# Reviewing a minibinder for a putative MobA-like protein

A tryptophan, flanked by glycine and proline, marks the site on this putative MobA-like protein from Hyphomicrobiales. Nearby lie a strand edge, another proline-bearing loop and an alanine-rich helix.

Target sequence: MEIGEAENGKPATADVETTLPVAEPRTWSRVAVVLLAAGASSRLGSEGHHKLLATFDGVPLVRRIAERAVSSIADTVVVVTGARSEDVAVAIDGLDLRLVVNAEYRSGMASSLGAGLRALAITEYVGVLVLLADMPKIETDHINRLIAAFRASPVPSVVRSVHNAQPGNPVILPRALFERVGTLEGDVGARRLIETSGWPIIDVELGEAATIDVDTQEDLLAAGGRLHH

Starting binder: MEEFLEELENSRGNIYLIYKREDGRYVIDITTPDGYKFRLYFPPVSKGTEDFLEGIKINIPPEYYEENEEAFEKFYERVIKPNL

In silico complex, binder last:
Amino acid sequence: MEIGEAENGKPATADVETTLPVAEPRTWSRVAVVLLAAGASSRLGSEGHHKLLATFDGVPLVRRIAERAVSSIADTVVVVTGARSEDVAVAIDGLDLRLVVNAEYRSGMASSLGAGLRALAITEYVGVLVLLADMPKIETDHINRLIAAFRASPVPSVVRSVHNAQPGNPVILPRALFERVGTLEGDVGARRLIETSGWPIIDVELGEAATIDVDTQEDLLAAGGRLHH
Amino acid sequence: MEEFLEELENSRGNIYLIYKREDGRYVIDITTPDGYKFRLYFPPVSKGTEDFLEGIKINIPPEYYEENEEAFEKFYERVIKPNL
């Protein structure tokens, strides 16, 4: 019997619908993306700018990231908004995702992650990919690779993006850790939780995409973005 | 230096190669049938292991284990249990 070779980069094909009886998708394999888009642009905001609404080739950053998440193999995408939530909602209108407004966004990233988790029927998901909207180099194939790692693990695991062994984002948290998110405060993100959890970890090399974010006008311009009021 | 312990395959065609490192940590190399390669690192058995096992029992539906049960049981018996 010949062993088939897997080919890198082969695009996924659409599944052909089957007739009855059809097994329902198993909830034990479901992974949601929580896209954190709630933060204020404090370093840019004094001039009326919101970094997630800056455009790349005419498309707002938040929409570019949301489109990539929606195009991924994730089962559900939840976008958590806060600062200028109505403008962000307009920017991502029409995408197949769930929108949540975190009124407590000023409390920091932990509150926004908690809001995203509360918007999910968490018993239906085995893991959540925490995606930051200010990371312009994260692509759909990066998201797919992280989810593939999570699903391939023989036990539930944390999946963590890295660049040259440096921890970065996104990360996938297994369901067992969802409750512990509620104990986080301020801008302490998933990193501290992962480091103290004692949970098994898969590191996935994503290159610079795992570490590049947009914080300043210079960062945004260097990444090819344009500011708008 | 890593000592090879076991090779397992699950029902989806993932190949698991289980190793023990000199620092006492266990690692699993994962190869998927579509060619992805990952490495899973476990914490030291004396730290976090019970929280991890508790998390499995509480948060993973039983049917998840039907596809991974043999790999998990061999990992538990060969790696975790002797170090409790």
């Amino acid at each position: 019997m010949e062993i088939g070779e897997a080919e890198n980069g082969k695009p996924a094909t659409a599944d052909v619908e089957t007739t009855l009886p059809v097994a329902e998708p198993r909830t034990w394999s479901r992974v949601a993306v929580v896209l954190l888009a709630a933060g204020a642009s404090s370093r840019l905001g004094s001039e009326g700018h919101h970094k997630l609404l800056a455009t790349f080739d005419g498309v707002p950053l938040v929409r570019r990231i949301a489109e990539r998440a929606v195009s991924s193999i994730a089962d559900t995408v939840v976008v958590v908004t806060g600062a200028r939530s109505e403008d962000v909602a307009v920017a991502i209108d029409g995408l197949d995702l769930r929108l949540v407004v975190n009124a407590e966004y000023r409390s920091g990233m932990a509150s926004s992650l908690g809001a995203g988790l509360r918007a999910l029927a968490i018993t239906e998901y085995v893991g959540v990919l925490v995606l930051l909207a200010d990371m312009p180099k994260i692509e759909t194939d990066h998201i797919n690779r992280l989810i593939a790692a999570f699903r391939a693990s023989p036990v539930p695991s944390v999946v963590r993006s890295v660049h040259n062994a440096q921890p970065g984002n996104p990360v996938i948290l297994p369901r067992a850790l969802f409750e512990r998110v509620g104990t986080l405060e301020g801008d302490v993100g998933a990193r501290r939780l992962i480091e103290t959890s004692g949970w098994p970890i898969i590191d996935v090399e994503l290159g610079e995409a795992a570490t590049i974010d947009v914080d300043t006008q210079e960062d945004l311009l260097a990444a090819g973005g344009r500011l708008h009021h | 230096m890593e000592e090879f312990l076991e090779e397992l395959e699950n029902s989806r065609g993932n190949i698991y190669l289980i190793y023990k490192r000199e620092d006492g940590r266990y690692v699993i190399d994962i190869t998927t049938p579509d060619g992805y390669k990952f490495r899973l690192y476990f914490p030291p058995v004396s730290k976090g292991t019970e929280d991890f096992l508790e998390g499995i029992k509480i948060n993973i539906p039983p049917e998840y284990y039907e596809e991974n049960e043999e790999a998990f049981e061999k990992f538990y018996e060969r790696v975790i249990k002797p170090n409790l």

All structures and binding effects here are computed, with no binder made or assayed. Replacements always belong to the 84-residue binder, while residues numbered above 84 are the target's. Each trial is compared with the template, the best design so far.

## Gly35Thr + Arg39Phe

On the binder's fourth strand, Gly35 has no lasting contact and Arg39 grazes Ile201, Ile202 and Asp203. Predicted affinity decreases sharply. No reliable complex emerges, which such sparse contacts do not explain.

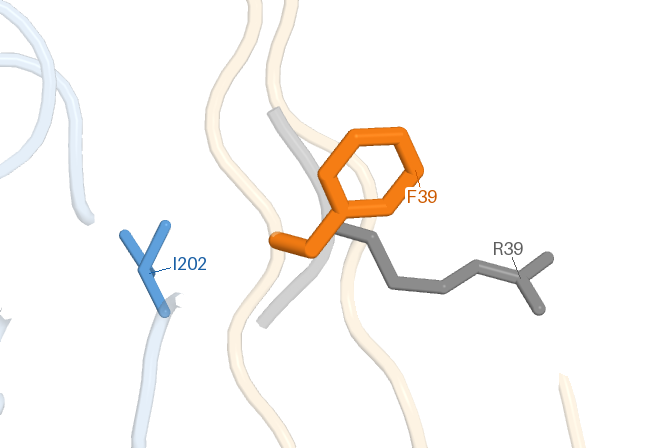
Arg39Phe near Ile202, with the old side chain gray, the new one orange and the target blue. Dashes in these pictures mark polar contacts in a single prediction; the text follows the consensus of the predictions, so the two can differ.

## Leu40Pro + Asn59Glu

Leu40, on the same strand, rests against Pro154, Pro200, Ile201 and Ile202; Asn59 in the first helix brushes Ala176. The pair is expected to hurt. The binder shifts, Pro40 retains only Ile202, and Glu59 has no steady partner. Proline probably suits a strand poorly and covers less surface.

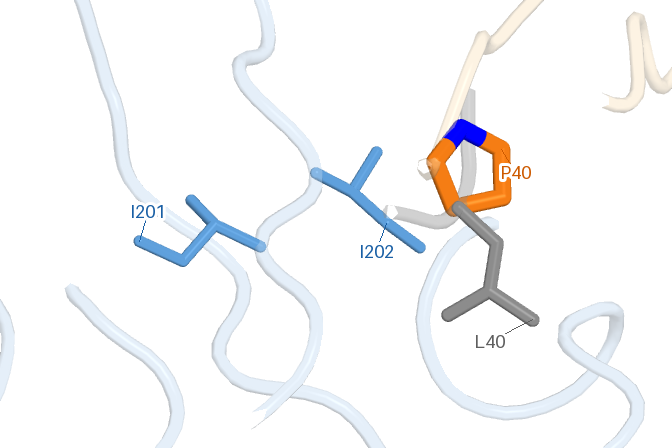
Leu40Pro beside Ile201 and Ile202.

## Leu40Phe + Asn68Trp

Leu40 is replaced along with Asn68, a second-helix residue lying against Pro154. The result is computed to be strongly unfavorable, with no dependable pose. Either ring may be too bulky here.

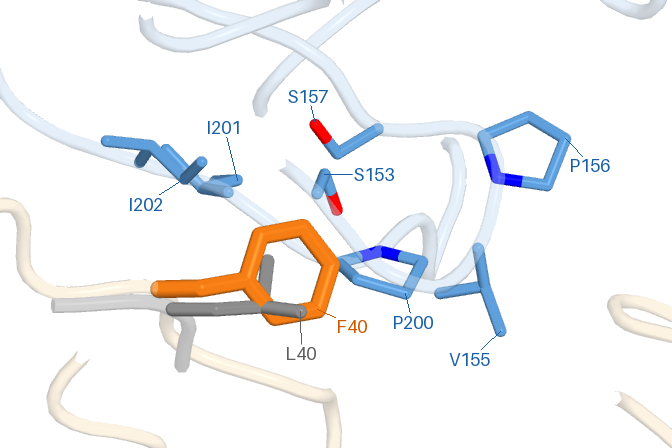
Leu40Phe near Val155, Pro200 and Ile202.

## Ile60Glu + Pro61Ile

Ile60 ends the first helix against Pro156, and loop residue Pro61 skims Arg175. Predicted affinity hardly moves, so the template stays. Glu60 grazes Ala176 and Ile61 grazes Arg175, while binder Tyr65 takes up Pro156, perhaps compensating.

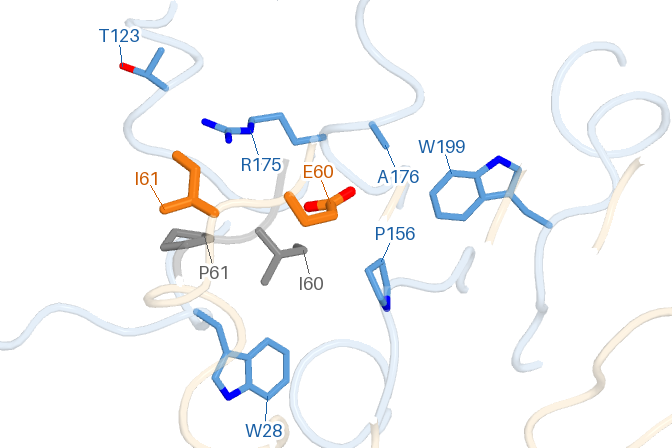
Ile60Glu and Pro61Ile near Pro156, Arg175 and Ala176.

## Thr49Asp + Asn68Arg

Thr49, in the first helix, has no steady target partner; Asn68 touches Pro154. Predicted affinity increases greatly, and this becomes the template.

Asp49 stays off the interface, while Arg68 hydrogen-bonds to the Ser153 backbone. In the shifted pose, binder Tyr65 meets Val126 and Pro156, and Glu69 forms a salt bridge with Arg175. The Arg12–Arg151 hydrogen bond and Ile60–Pro156 contact disappear. A better-seated second helix plausibly explains the gain, though neither replacement is tested alone.

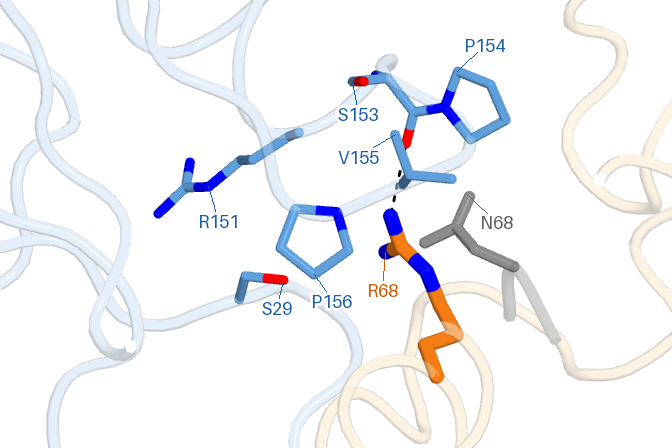
Asn68Arg beside Ser153 and Pro154.

## Phe38Ile + Glu66Ala

Phe38, on the fourth strand, spans Ala148, Ala149, Ala152, Ile202 and Val204; Glu66 in the second helix just reaches Arg175. These replacements are expected to hurt badly, and the pose becomes uncertain. Isoleucine may be too small to bridge the target's helix and strand.

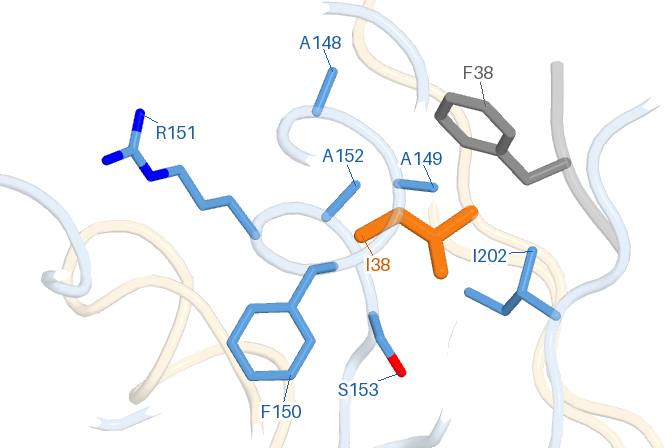
Phe38Ile near Ala149, Ala152 and Ile202.

## Leu8Asp + Phe72Tyr

Leu8 sits in the first strand, off the interface. Phe72, in the second helix, nestles among Val155, Pro156, Trp199 and Pro200. The outcome is computed to be very unfavorable, without a credible complex. Burying a hydroxyl could be costly, but Asp8 might equally disturb the fold.

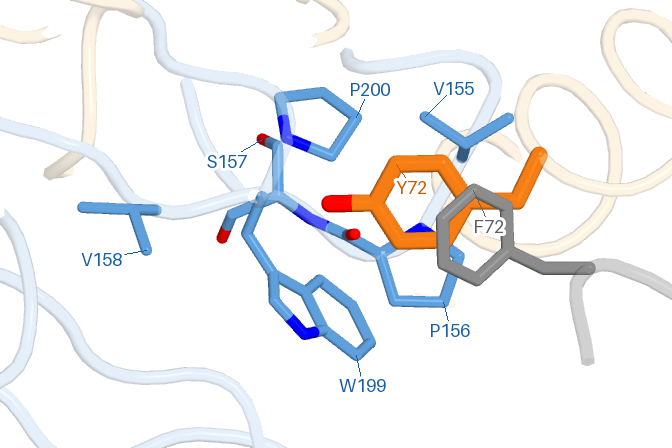
Phe72Tyr among Val155, Pro156, Trp199 and Pro200.

## Glu54Phe + Phe72Gln

Glu54 in the first helix lacks a steady contact, whereas Phe72 occupies the nonpolar patch by Trp199. Predicted affinity decreases steeply, and no placement is trustworthy. A polar amide is probably a poor substitute for the ring.

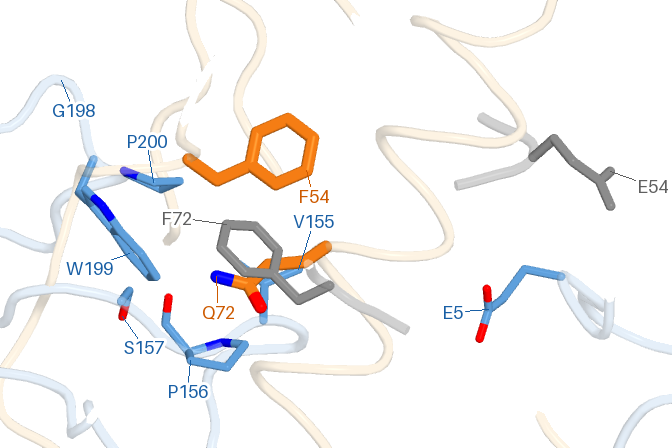
Phe72Gln and Glu54Phe, with Val155, Pro156 and Trp199.

## Ile28Lys + Arg68Tyr

Binder Ile28, on the third strand, lightly touches Pro154; Arg68 bonds to the Ser153 backbone. The combination is expected to hurt considerably, leaving the pose unresolved. Tyrosine may not reproduce arginine's bond, and lysine may upset the binder's packing.

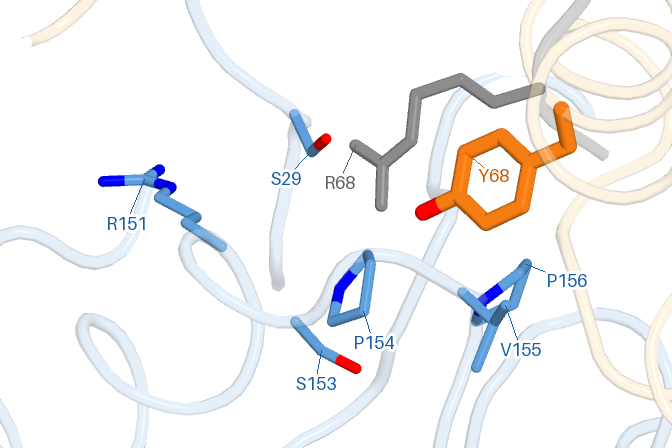
Arg68Tyr near Ser153 and Pro154.

## Arg68His + Glu69Trp

These second-helix neighbors supply the Ser153 hydrogen bond and the Arg175 salt bridge, respectively. Replacing them is computed to be highly unfavorable. No convincing complex forms, perhaps because histidine lacks arginine's reach and tryptophan lacks glutamate's charge.

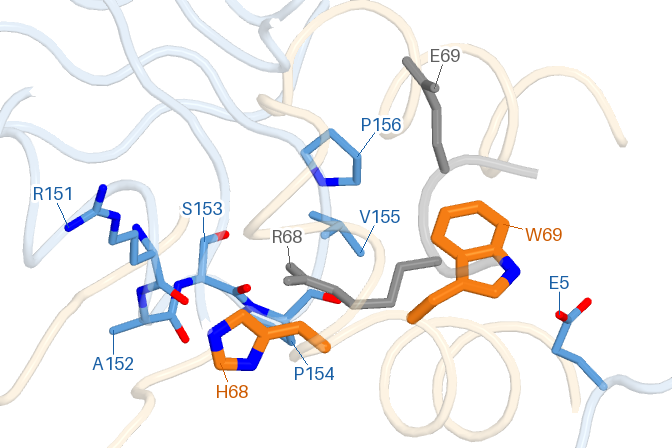
Arg68His and Glu69Trp near Ser153, Pro154 and Pro156.

## Gly55Phe + Asn59Ser

Neither first-helix residue holds a steady target contact in the template. Together the replacements are expected to help, and both are carried forward.

Phe55 now leans on Val155, and Ser59 brushes Pro154 and Val155. Binder Arg68 gains contact with Pro154, and Glu69 with Pro156. The ring likely buries more nonpolar surface, with the small serine perhaps leaving it room, but their contributions cannot be separated.

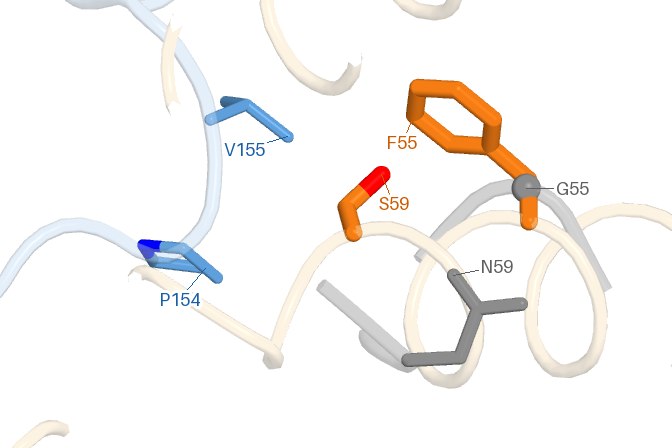
Gly55Phe and Asn59Ser beside Pro154 and Val155.

## Tyr36Ala + Phe38Val

On the fourth strand, Tyr36 covers Arg145 and Ala148, while Phe38 bridges the alanines, Ile202 and Val204. A large decrease in predicted affinity follows. Ala36 loses touch and Val38 keeps only Ala149 and Ile202, suggesting that small side chains leave this surface uncovered.

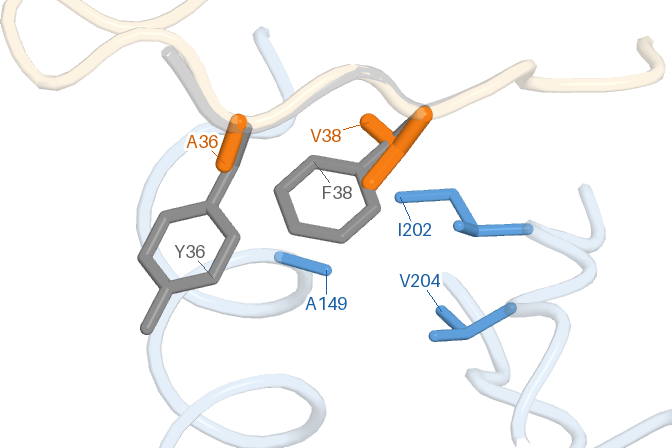
Phe38Val and Tyr36Ala, with Ala149, Ile202 and Val204.

## Phe72Val + Leu84Gln

Phe72 lies between Val155 and Trp199, and terminal Leu84 rests on Gly198. The pair is computed to be unfavorable. Val72 reaches only Pro156, Gln84 skims Ser197, and binder Tyr76 loses its hydrogen bond to the Ser197 backbone. Arg68 and Glu69 also leave their prolines, so an underfilled patch may loosen the whole helix.

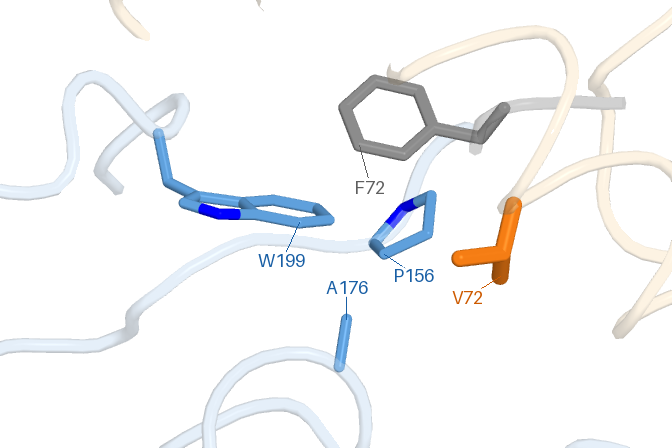
Phe72Val near Pro156 and Trp199.

## Ser59Tyr + Glu69Met

Ser59 grazes Pro154 and Val155. Glu69 touches Pro156, pairs with Arg175 and hydrogen-bonds to the Ala176 backbone. Predicted affinity decreases markedly. The binder moves, with Tyr59 meeting Trp199 and Met69 finding no stable partner. Losing the carboxylate is a likely cause, though tyrosine's bulk may contribute.

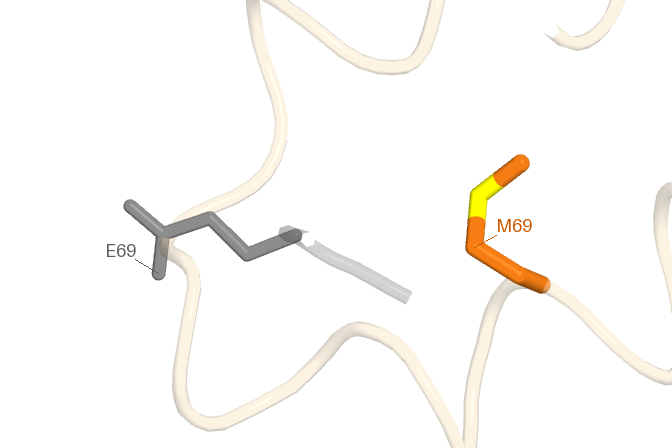
Glu69Met, with no target residue close enough to draw.

## Phe38Trp + Glu63Tyr

Phe38 bridges the target's helix and strand, and loop residue Glu63 brushes target Trp28. This trial is expected to hurt. Trp38 keeps the alanines and Ile202 but loses Val204, Tyr63 has no lasting contact, and binder Tyr36 leaves Arg145 and Ala148. The larger ring may displace that neighbor.

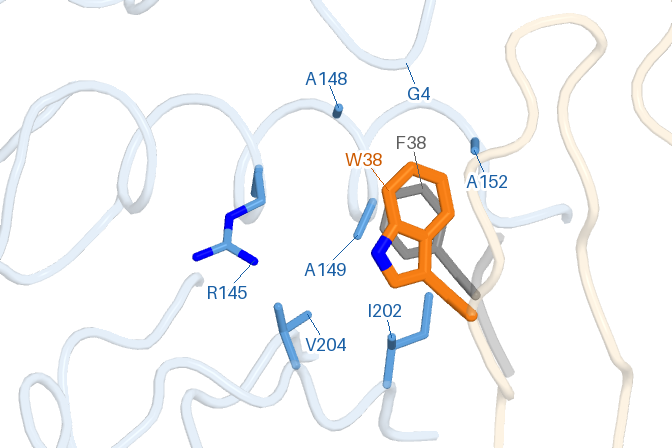
Phe38Trp among Ala148, Ala149, Ala152, Ile202 and Val204.

## Glu69Arg + Phe72Leu

Glu69 pairs with Arg175, while Phe72 covers the patch by Trp199. The effect is computed to be strongly unfavorable. Arg69 puts a like charge near Arg175, Leu72 retains only Pro156, and the shifted binder's Tyr65 leaves target Trp28. Repulsion and poorer filling probably both matter.

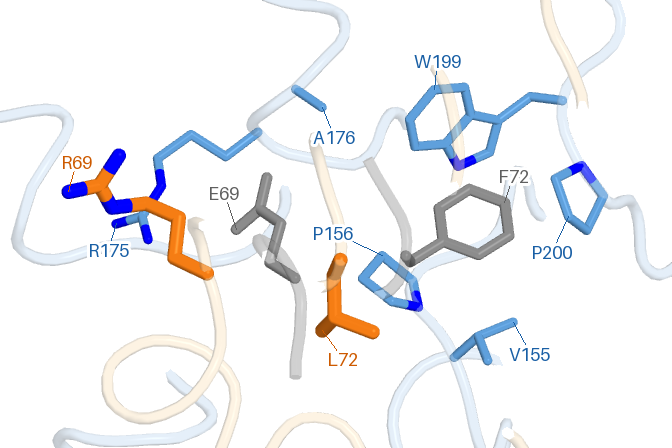
Glu69Arg and Phe72Leu near Pro156, Arg175 and Trp199.

## Phe38Asp + Pro43Trp

Phe38 lies across the alanines, and Pro43, just past the fourth strand, contacts Gly198 and Pro200. Predicted affinity decreases drastically, with no reliable pose. Burying a charge is likely costly, and tryptophan may crowd the loop.

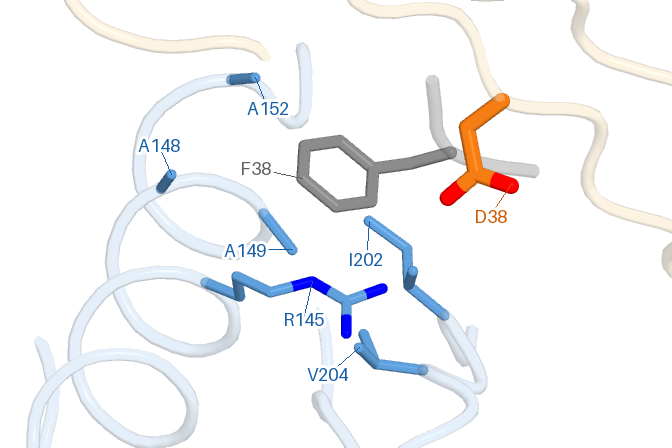
Phe38Asp near Ala148, Ala149, Ile202 and Val204.

## Pro62Val + Glu63Asp

Both loop residues only skim target Trp28. Predicted affinity is essentially unchanged, and the template stays. Neither new residue holds a contact, suggesting this loop contributes little. Binder Glu66 picks up target Trp28, and Ser59 and Tyr76 gain hydrogen bonds to the Pro154 backbone and Arg180, without a clear benefit.

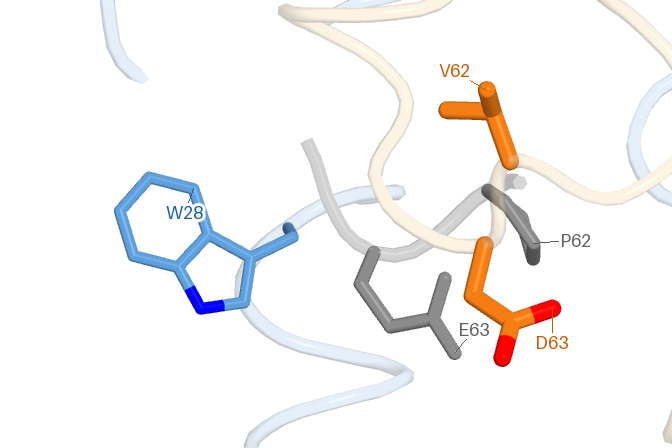
Pro62Val and Glu63Asp near target Trp28.

## The resulting design and what the target wants

The best design carries Thr49Asp + Gly55Phe + Asn59Ser + Asn68Arg. Its modelled interface is confident, and its predicted affinity is far above the starting binder's.

Final binder: MEEFLEELENSRGNIYLIYKREDGRYVIDITTPDGYKFRLYFPPVSKGDEDFLEFIKISIPPEYYEEREEAFEKFYERVIKPNL

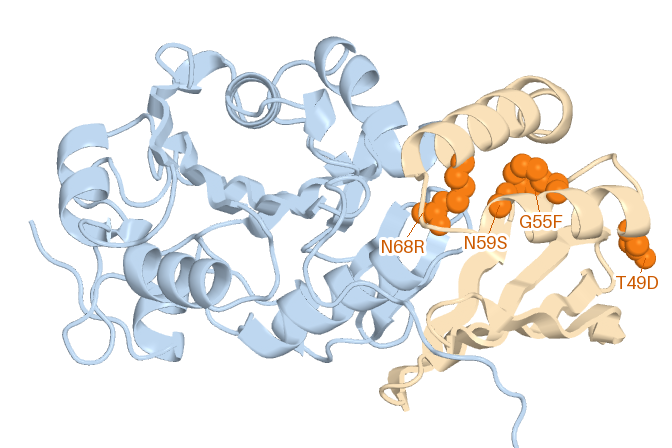
The final complex, with the target pale blue, the binder pale orange and the replaced side chains as orange spheres.

The predictions favor a largely nonpolar interface built on the binder's fourth strand and second helix. On the strand, they favor Tyr36 and Phe38 over the alanine-rich helix and Leu40 between Pro154 and Ile202, with Tyr41 pairing backbone to backbone with Ile201. Phe72 suits the patch by Trp199, and Phe55 adds cover for Val155. Alongside, they favor a long hydrogen-bond donor at binder position 68 near Ser153 and Pro154, and an acid at 69 facing Arg175.

They disfavor smaller, larger or polar substitutes for Phe38 and Phe72, proline or phenylalanine at 40, rings at 68, and neutral or positive residues at 69. Binder positions 60 to 63 appear more tolerant. Because all replacements come in pairs, these preferences are inferences, firmest where several trials agree.